Reading a nanobody interface one design at a time

A tryptophan on a glutamate-rich helix marks this site on 4a-hydroxytetrahydrobiopterin dehydratase from Candidatus Amesbacteria. The binder is a 121-residue nanobody. All structures and binding effects here are computed rather than measured, and may be mistaken.

Target sequence: MVDDWKPEKGKLVRELILEDFDAAVKLVNRIAVIAGELDHHPDIRIYDYKKLRIELYSHKEKRVTEKDWELAQRIEELLQFNGGQVKA

Starting nanobody: QVQLQESGGGLVQPGGSLRLSCAASGRTFNIRLSSWFRQAPGKEREFVAVAKRRDGRTFYADSVQGRFTVSRDDAKNTVYLQMNSLKPEDTAVYYCAIFIQYPGGRITSYWGQGTQVTVSA

Here is the predicted structure of the unmutated complex.
Amino acid sequence: MVDDWKPEKGKLVRELILEDFDAAVKLVNRIAVIAGELDHHPDIRIYDYKKLRIELYSHKEKRVTEKDWELAQRIEELLQFNGGQVKA
Amino acid sequence: QVQLQESGGGLVQPGGSLRLSCAASGRTFNIRLSSWFRQAPGKEREFVAVAKRRDGRTFYADSVQGRFTVSRDDAKNTVYLQMNSLKPEDTAVYYCAIFIQYPGGRITSYWGQGTQVTVSA
Repeated sequence: MVDDWKPEKGKLVRELILEDFDAAVKLVNRIAVIAGELDHHPDIRIYDYKKLRIELYSHKEKRVTEKDWELAQRIEELLQFNGGQVKA
Repeated sequence: QVQLQESGGGLVQPGGSLRLSCAASGRTFNIRLSSWFRQAPGKEREFVAVAKRRDGRTFYADSVQGRFTVSRDDAKNTVYLQMNSLKPEDTAVYYCAIFIQYPGGRITSYWGQGTQVTVSA
């Protein structure tokens, strides 16, 4: 859900638990396509085998901007189409 | 569709206070986020504050934390931004934005026209 994105210490953050490592890598690759289309790139960390942390932050502006929220919207729509399991 | 109208901007001295309002009309159920952004000349529009509809939690940009408060009046479909201890760097056009997520998962944002806030020494 779009309201699962959380402003945290100057960044916009989304945490996900996927089915497995392969599912996390596939999702990262699909996010990379969106990031390229918007010319705005997230920080992404796969950890604990199947957990994914996404952090959005405009390095040039040193803050969260409307571009970060646009990327968050596109990623959240992608989560719907991925069919992945999302655990808080 | 949703229409947003901001109000409450103006000229204020440093240290002063303003309260911005954003009235929403139209199809306002399914609003997930009610938020404020601002844009100073020559800069990108930056995030200021957000209120989550589901649980009422609020979040702020670091630059306004402790000085600004976002709140909602659901009966009036209105979101507010109380701005205290204003500084010259708070000078910007302030925009209200809402995020709606439809049952199919599509997310749409709606933006107001903006209201000018000027903090002059």

Numbering is sequential along each chain, not an antibody scheme. At the start, the binder's Leu33, Phe37, Phe47 and Phe99 gather around target Trp69, while CDR1 and CDR2 offer basic side chains to target Asp3 and Asp4. Each design is built on the best so far, the incumbent, and compared with it.

1. Q: What does S109K do in CDR3? A: It brings a predicted gain and becomes the incumbent. Ser109 only grazes target Gln73, whereas lysine also brushes Glu66 and Glu70, and binder Phe99 picks up packing against target Val2. The lysine's contacts are light, so general attraction to the acidic helix is a plausible cause.

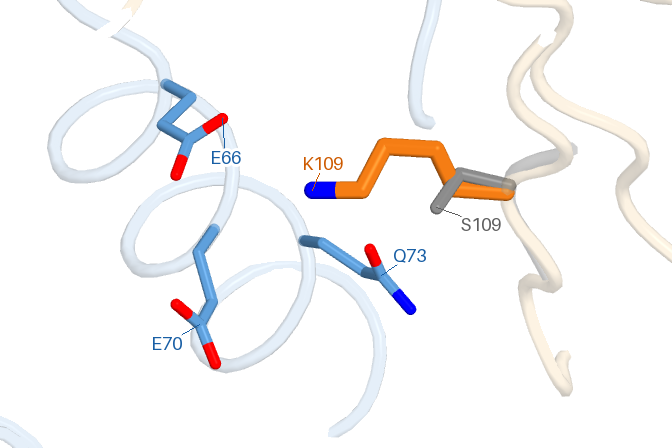
S109K beside target Glu66, Glu70 and Gln73, with the old side chain gray, the new one orange and the target blue. Only one of the repeated predictions is pictured each time, with dashes for its possible hydrogen bonds; the discussion ignores those that don't recur across predictions.

2. Q: How do R32S and L33I in CDR1 fare with G105A in CDR3? A: The modelled interaction gets much weaker. In the incumbent, Arg32 forms a salt bridge with target Asp3, and Leu33 lies against target Val2, Asp3 and Trp69. The variant has no reliable placement; losing the charge and reshaping the leucine may both contribute.

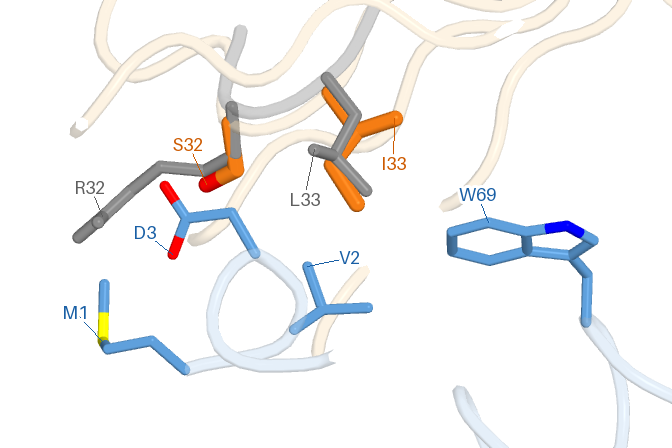
L33I and R32S with target Met1, Val2, Asp3 and Trp69.

3. Q: What follows from V50G in CDR2 plus G105P and T108S in CDR3? A: A large predicted loss, with no dependable binding geometry. Val50 rests on target Pro7, while Gly105 and Thr108 only skim the helix. Glycine may leave a hollow and proline may strain the loop, but these effects cannot be separated.

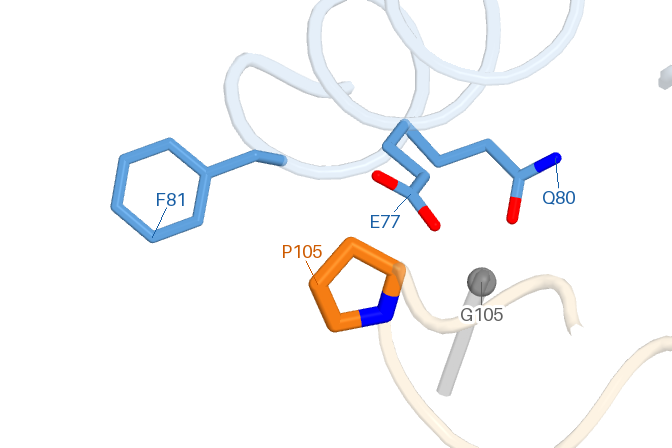
G105P near target Glu77, Gln80 and Phe81.

4. Q: What if CDR2 takes R54Q and F59P? A: This design is predicted to bind far worse, and its position is uncertain. Arg54 pairs with target Asp3 and Asp4, and Phe59 covers target Lys6 and Pro7. The swaps remove both a charge and a broad ring, either of which could matter.

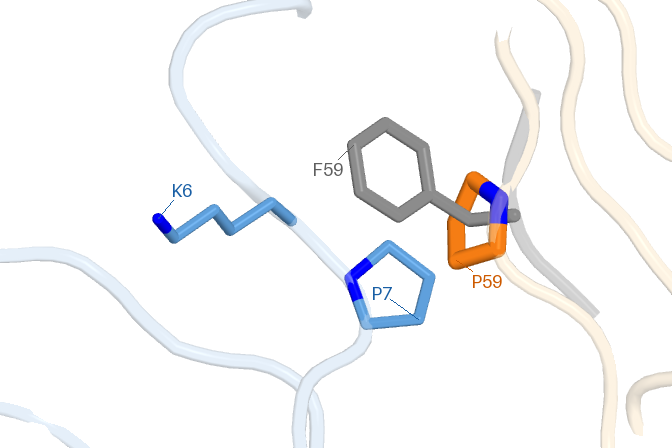
F59P overlaid on the incumbent's pose, with target Lys6 and Pro7.

5. Q: How does V50Y perform alone? A: It is expected to reduce affinity sharply. Valine fits against target Pro7, but the tyrosine variant finds no convincing placement. The larger ring may be hard to accommodate in this particular sequence.

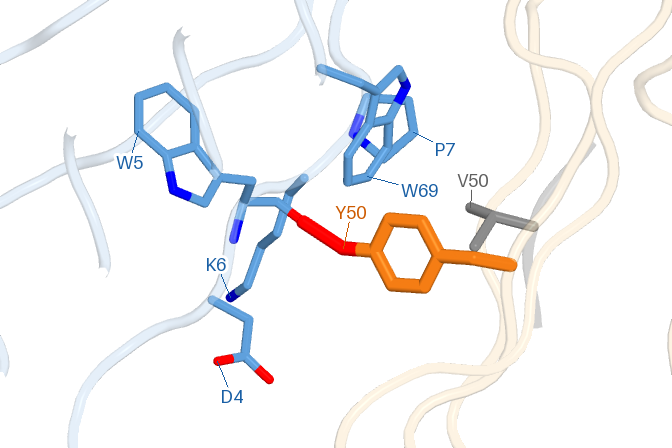
V50Y among target Asp4, Trp5, Lys6, Pro7 and Trp69.

6. Q: What about Q101F in CDR3? A: The swap is predicted to be very damaging, leaving the complex ill-defined. Gln101 lies against target Met1 and hydrogen-bonds to the backbone of Val2. Phenylalanine cannot make that bond, which probably contributes.

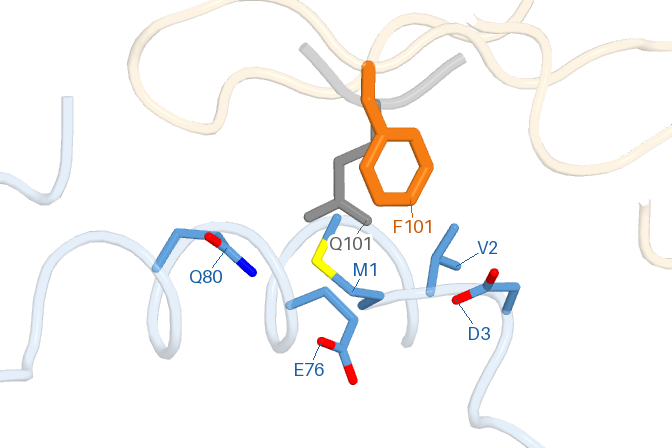
Q101F with target Met1, Val2, Asp3, Glu76 and Gln80.

7. Q: Where do R32Q and G105L lead? A: To a predicted loss. Gln32 keeps Arg32's contact with target Val2 but gives up Met1 and the Asp3 salt bridge, and Leu105 merely grazes target Phe81. Binder Arg106 gains a salt bridge to target Glu77, and binder Asp62 a hydrogen bond to target Gly10, apparently without making up the difference.

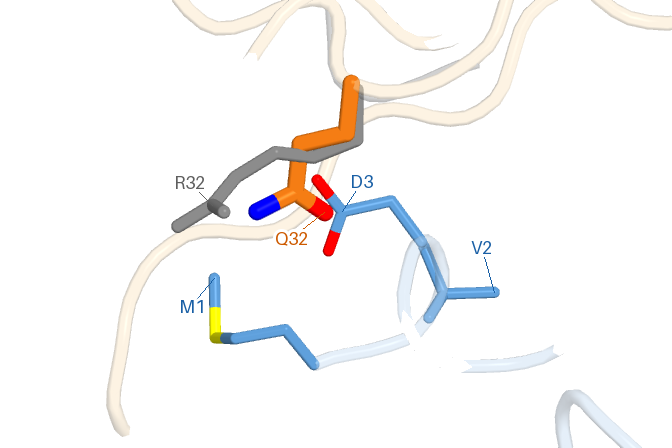
R32Q beside target Met1, Val2 and Asp3.

8. Q: How does CDR1 respond to R32H and L33F? A: Predicted binding is much worse, and no trustworthy arrangement emerges. Histidine is shorter than arginine and mostly neutral, so it is probably a poorer partner for target Asp3. Phenylalanine may also crowd leucine's place by target Val2 and Trp69.

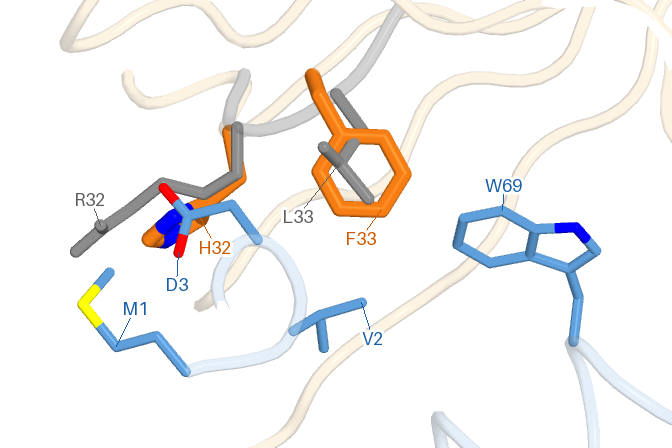
L33F and R32H with target Met1, Val2, Asp3 and Trp69.

9. Q: What comes of L33M, I107P and T108Y? A: A steep predicted loss, without a settled pose. Binder Ile107 nestles against target Val2, Gln73, Glu76 and Glu77, and its backbone hydrogen-bonds to Gln73 and Glu77. Proline lacks a backbone NH and could disrupt this, though the other swaps may share the blame.

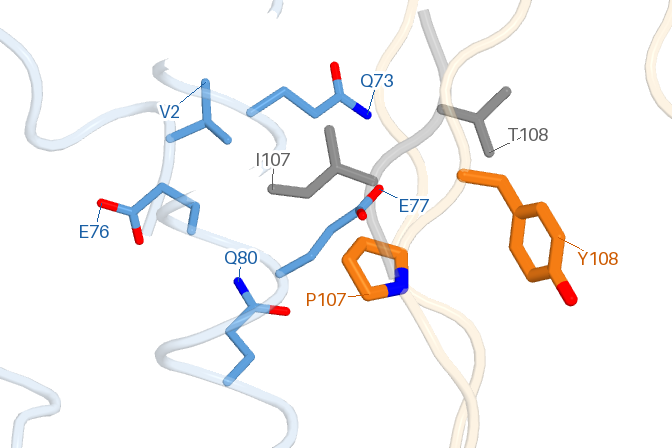
I107P and T108Y with target Val2, Gln73, Glu76, Glu77 and Gln80.

10. Q: What does Q101T do by itself? A: The modelled interaction weakens greatly. Threonine makes no lasting target contact, losing glutamine's hold on Met1 and the Val2 backbone. Polarity alone seems insufficient without glutamine's reach.

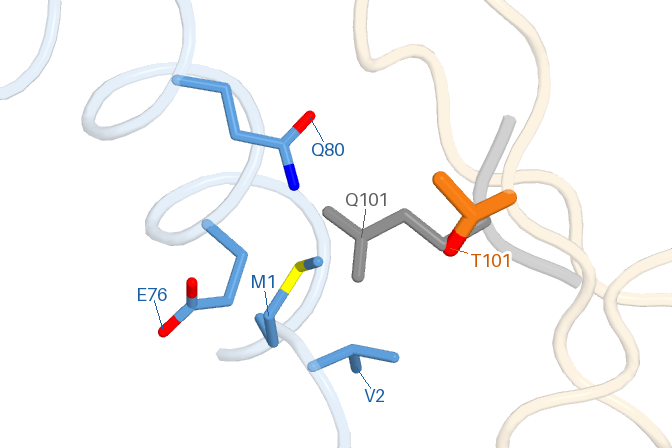
Q101T with target Met1, Val2, Glu76 and Gln80.

11. Q: How does CDR3 fare with Q101T, I107G and K109E? A: Expected affinity falls a long way, and the binder cannot be placed with confidence. Besides shortening residue 101, the design removes Ile107's packing side chain and puts a negative charge near target Glu66 and Glu70, where repulsion is likely.

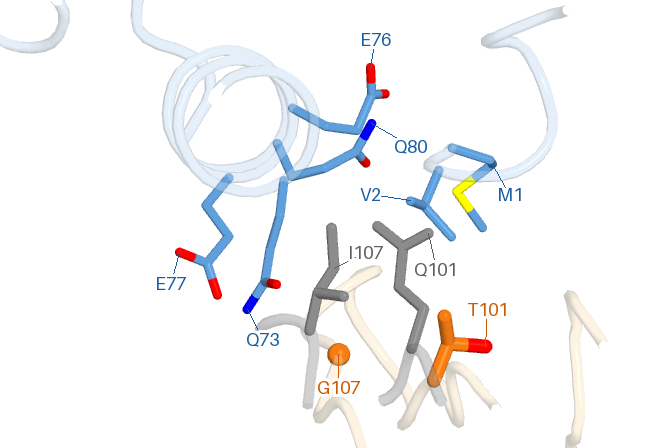
I107G and Q101T overlaid on the incumbent's pose, with target Met1, Val2, Gln73, Glu76 and Glu77.

12. Q: What happens with L33Y, K52L and G105D, one in each CDR? A: The set is predicted to be highly damaging, with no clear docking. Binder Lys52 lies along target Asp3 and hydrogen-bonds to its backbone, a bond leucine's side chain cannot form. Extra bulk at 33 and an acid near target Glu77 could add to the cost.

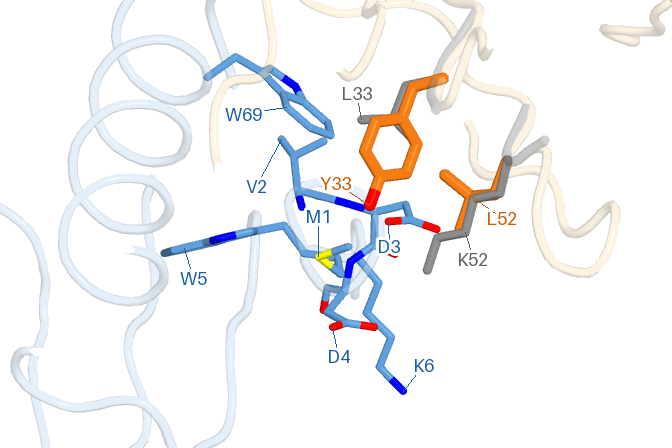
L33Y and K52L overlaid on the incumbent's pose, with target Met1 through Lys6 and Trp69.

13. Q: And R57W, F99W and Q101K? A: The design is predicted to bind much worse, in no definite orientation. Replacing binder Arg57 removes a like charge near target Lys6. Any relief is apparently outweighed, perhaps by enlarging Phe99 against target Val2 and Trp69 or by losing Gln101.

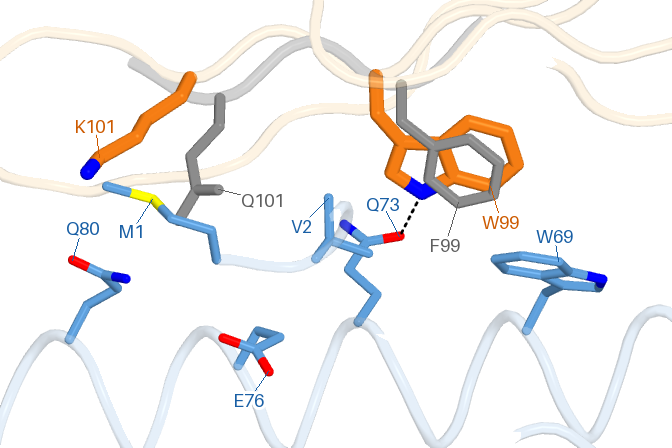
F99W and Q101K with target Met1, Val2, Trp69, Gln73 and Glu76.

14. Q: What is the effect of R54Y, Q101I and K109Y? A: A large predicted loss, with the geometry unresolved. The binder gives up positive charge near both the target's aspartates and its acidic helix, along with the amide that bonds to target Val2. Any of these could be responsible.

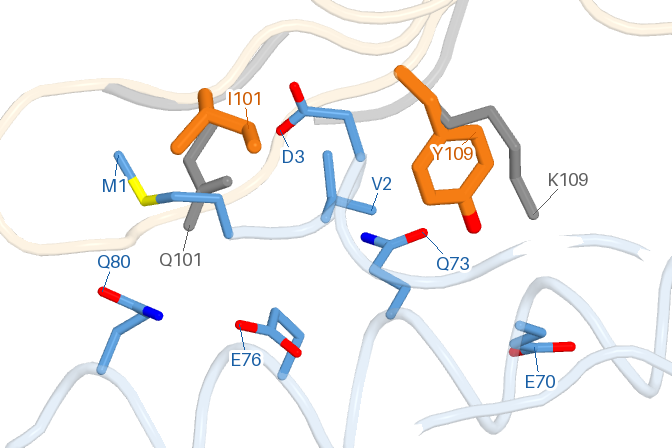
Q101I and K109Y overlaid on the incumbent's pose, with target Met1, Val2, Asp3, Glu70 and Gln73.

15. Q: How does V50Y fare alongside I31T in CDR1? A: The pair is expected to enhance affinity, and both swaps join the incumbent. Tyr50 keeps valine's contact with target Pro7, adds Trp69 and hydrogen-bonds to the Trp5 backbone, while binder Asp62 bonds to the backbone of target Gly10. Only I31T separates this from design 5, yet neither residue at 31 steadily touches the target, so the contacts do not explain the reversal.

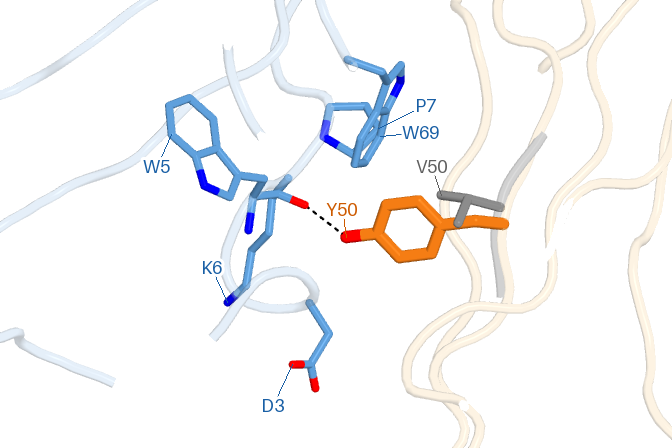
V50Y among target Asp3, Trp5, Lys6, Pro7 and Trp69.

16. Q: What does G104E do in CDR3? A: It is predicted to be tolerated, with little change, and the incumbent stays. Gly104 just brushes target Phe81 and glutamate makes no lasting contact, suggesting a position at the fringe of the interface.

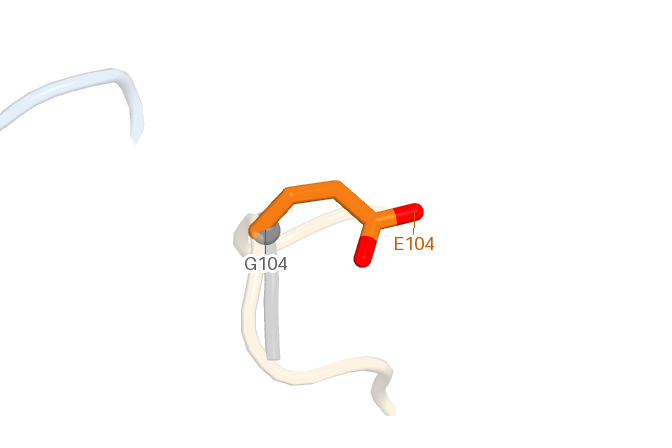
G104E, with no target residue close enough to draw.

17. Q: How does T108Y behave alone? A: The modelled interaction becomes far weaker and loses its defined pose. Thr108 only skims target Gln73, so lost contact hardly explains this. The bulky ring may disturb the loop beside binder Ile107.

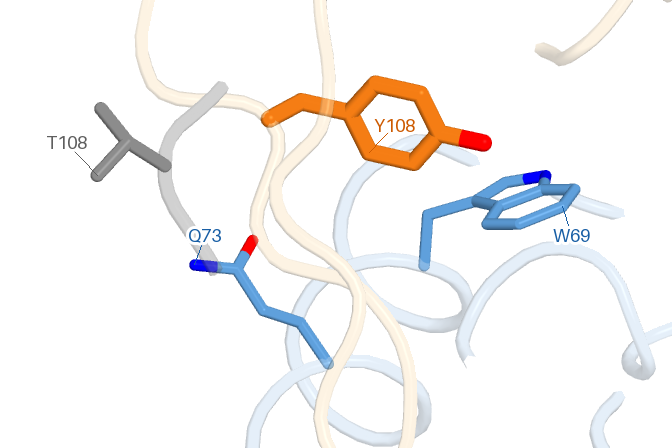
T108Y overlaid on the incumbent's pose, with target Trp69 and Gln73.

18. Q: What results from Y50V, K52R and R53K in CDR2? A: The design is predicted to bind better and becomes the incumbent. Val50 keeps only the contact with target Pro7, Arg52 holds target Asp3 as lysine does, and residue 53 still has no steady contact. Binder Arg54 gains packing on Asp3. The loop may sit better against that acid, but no single swap can take the credit.

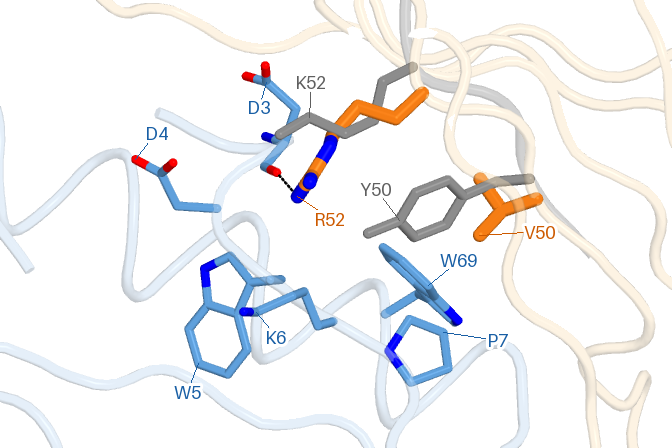
Y50V and K52R with target Asp3 through Pro7 and Trp69.

Design 18 is the best overall. It carries I31T, K52R, R53K and S109K, and is predicted to bind far better than the start, through a confidently modelled interface.

Final nanobody: QVQLQESGGGLVQPGGSLRLSCAASGRTFNTRLSSWFRQAPGKEREFVAVARKRDGRTFYADSVQGRFTVSRDDAKNTVYLQMNSLKPEDTAVYYCAIFIQYPGGRITKYWGQGTQVTVSA

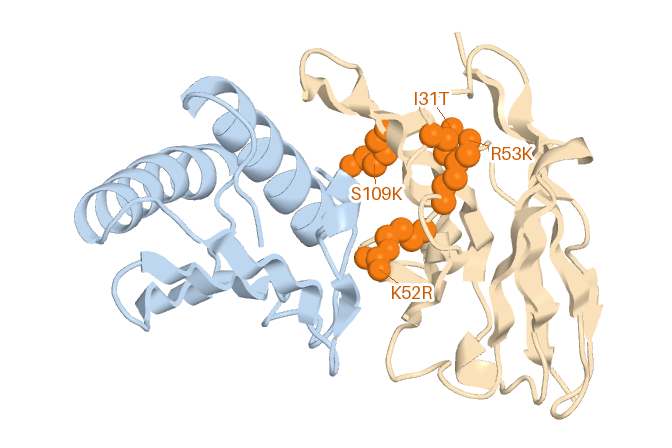
The whole final complex, target pale blue and binder pale orange, with side chains that differ from the start as orange spheres.

What does this target want? The predictions favor hydrophobic cover for its Trp69 and Pro7, supplied by binder Leu33, Phe37, Phe47, Val50, Phe59 and Phe99. Tyrosine also serves at 50, but here only alongside Thr31. The framework, never varied, adds backbone hydrogen bonds from Arg45 and Phe47 to target Glu66 and Val64, and salt bridges from Glu44, Arg45 and Glu46.

Around that core, the predictions favor long basic side chains facing the target's acids: arginine at 32 and 54, arginine or lysine at 52, and lysine at 109. They also favor glutamine at 101 to reach the target's Val2 backbone, and keeping Ile107 along the helix. The clearest swaps to avoid are Q101F, Q101T and T108Y. Removing those positive charges or putting proline at the interface also looks costly, although that evidence comes only from combined swaps.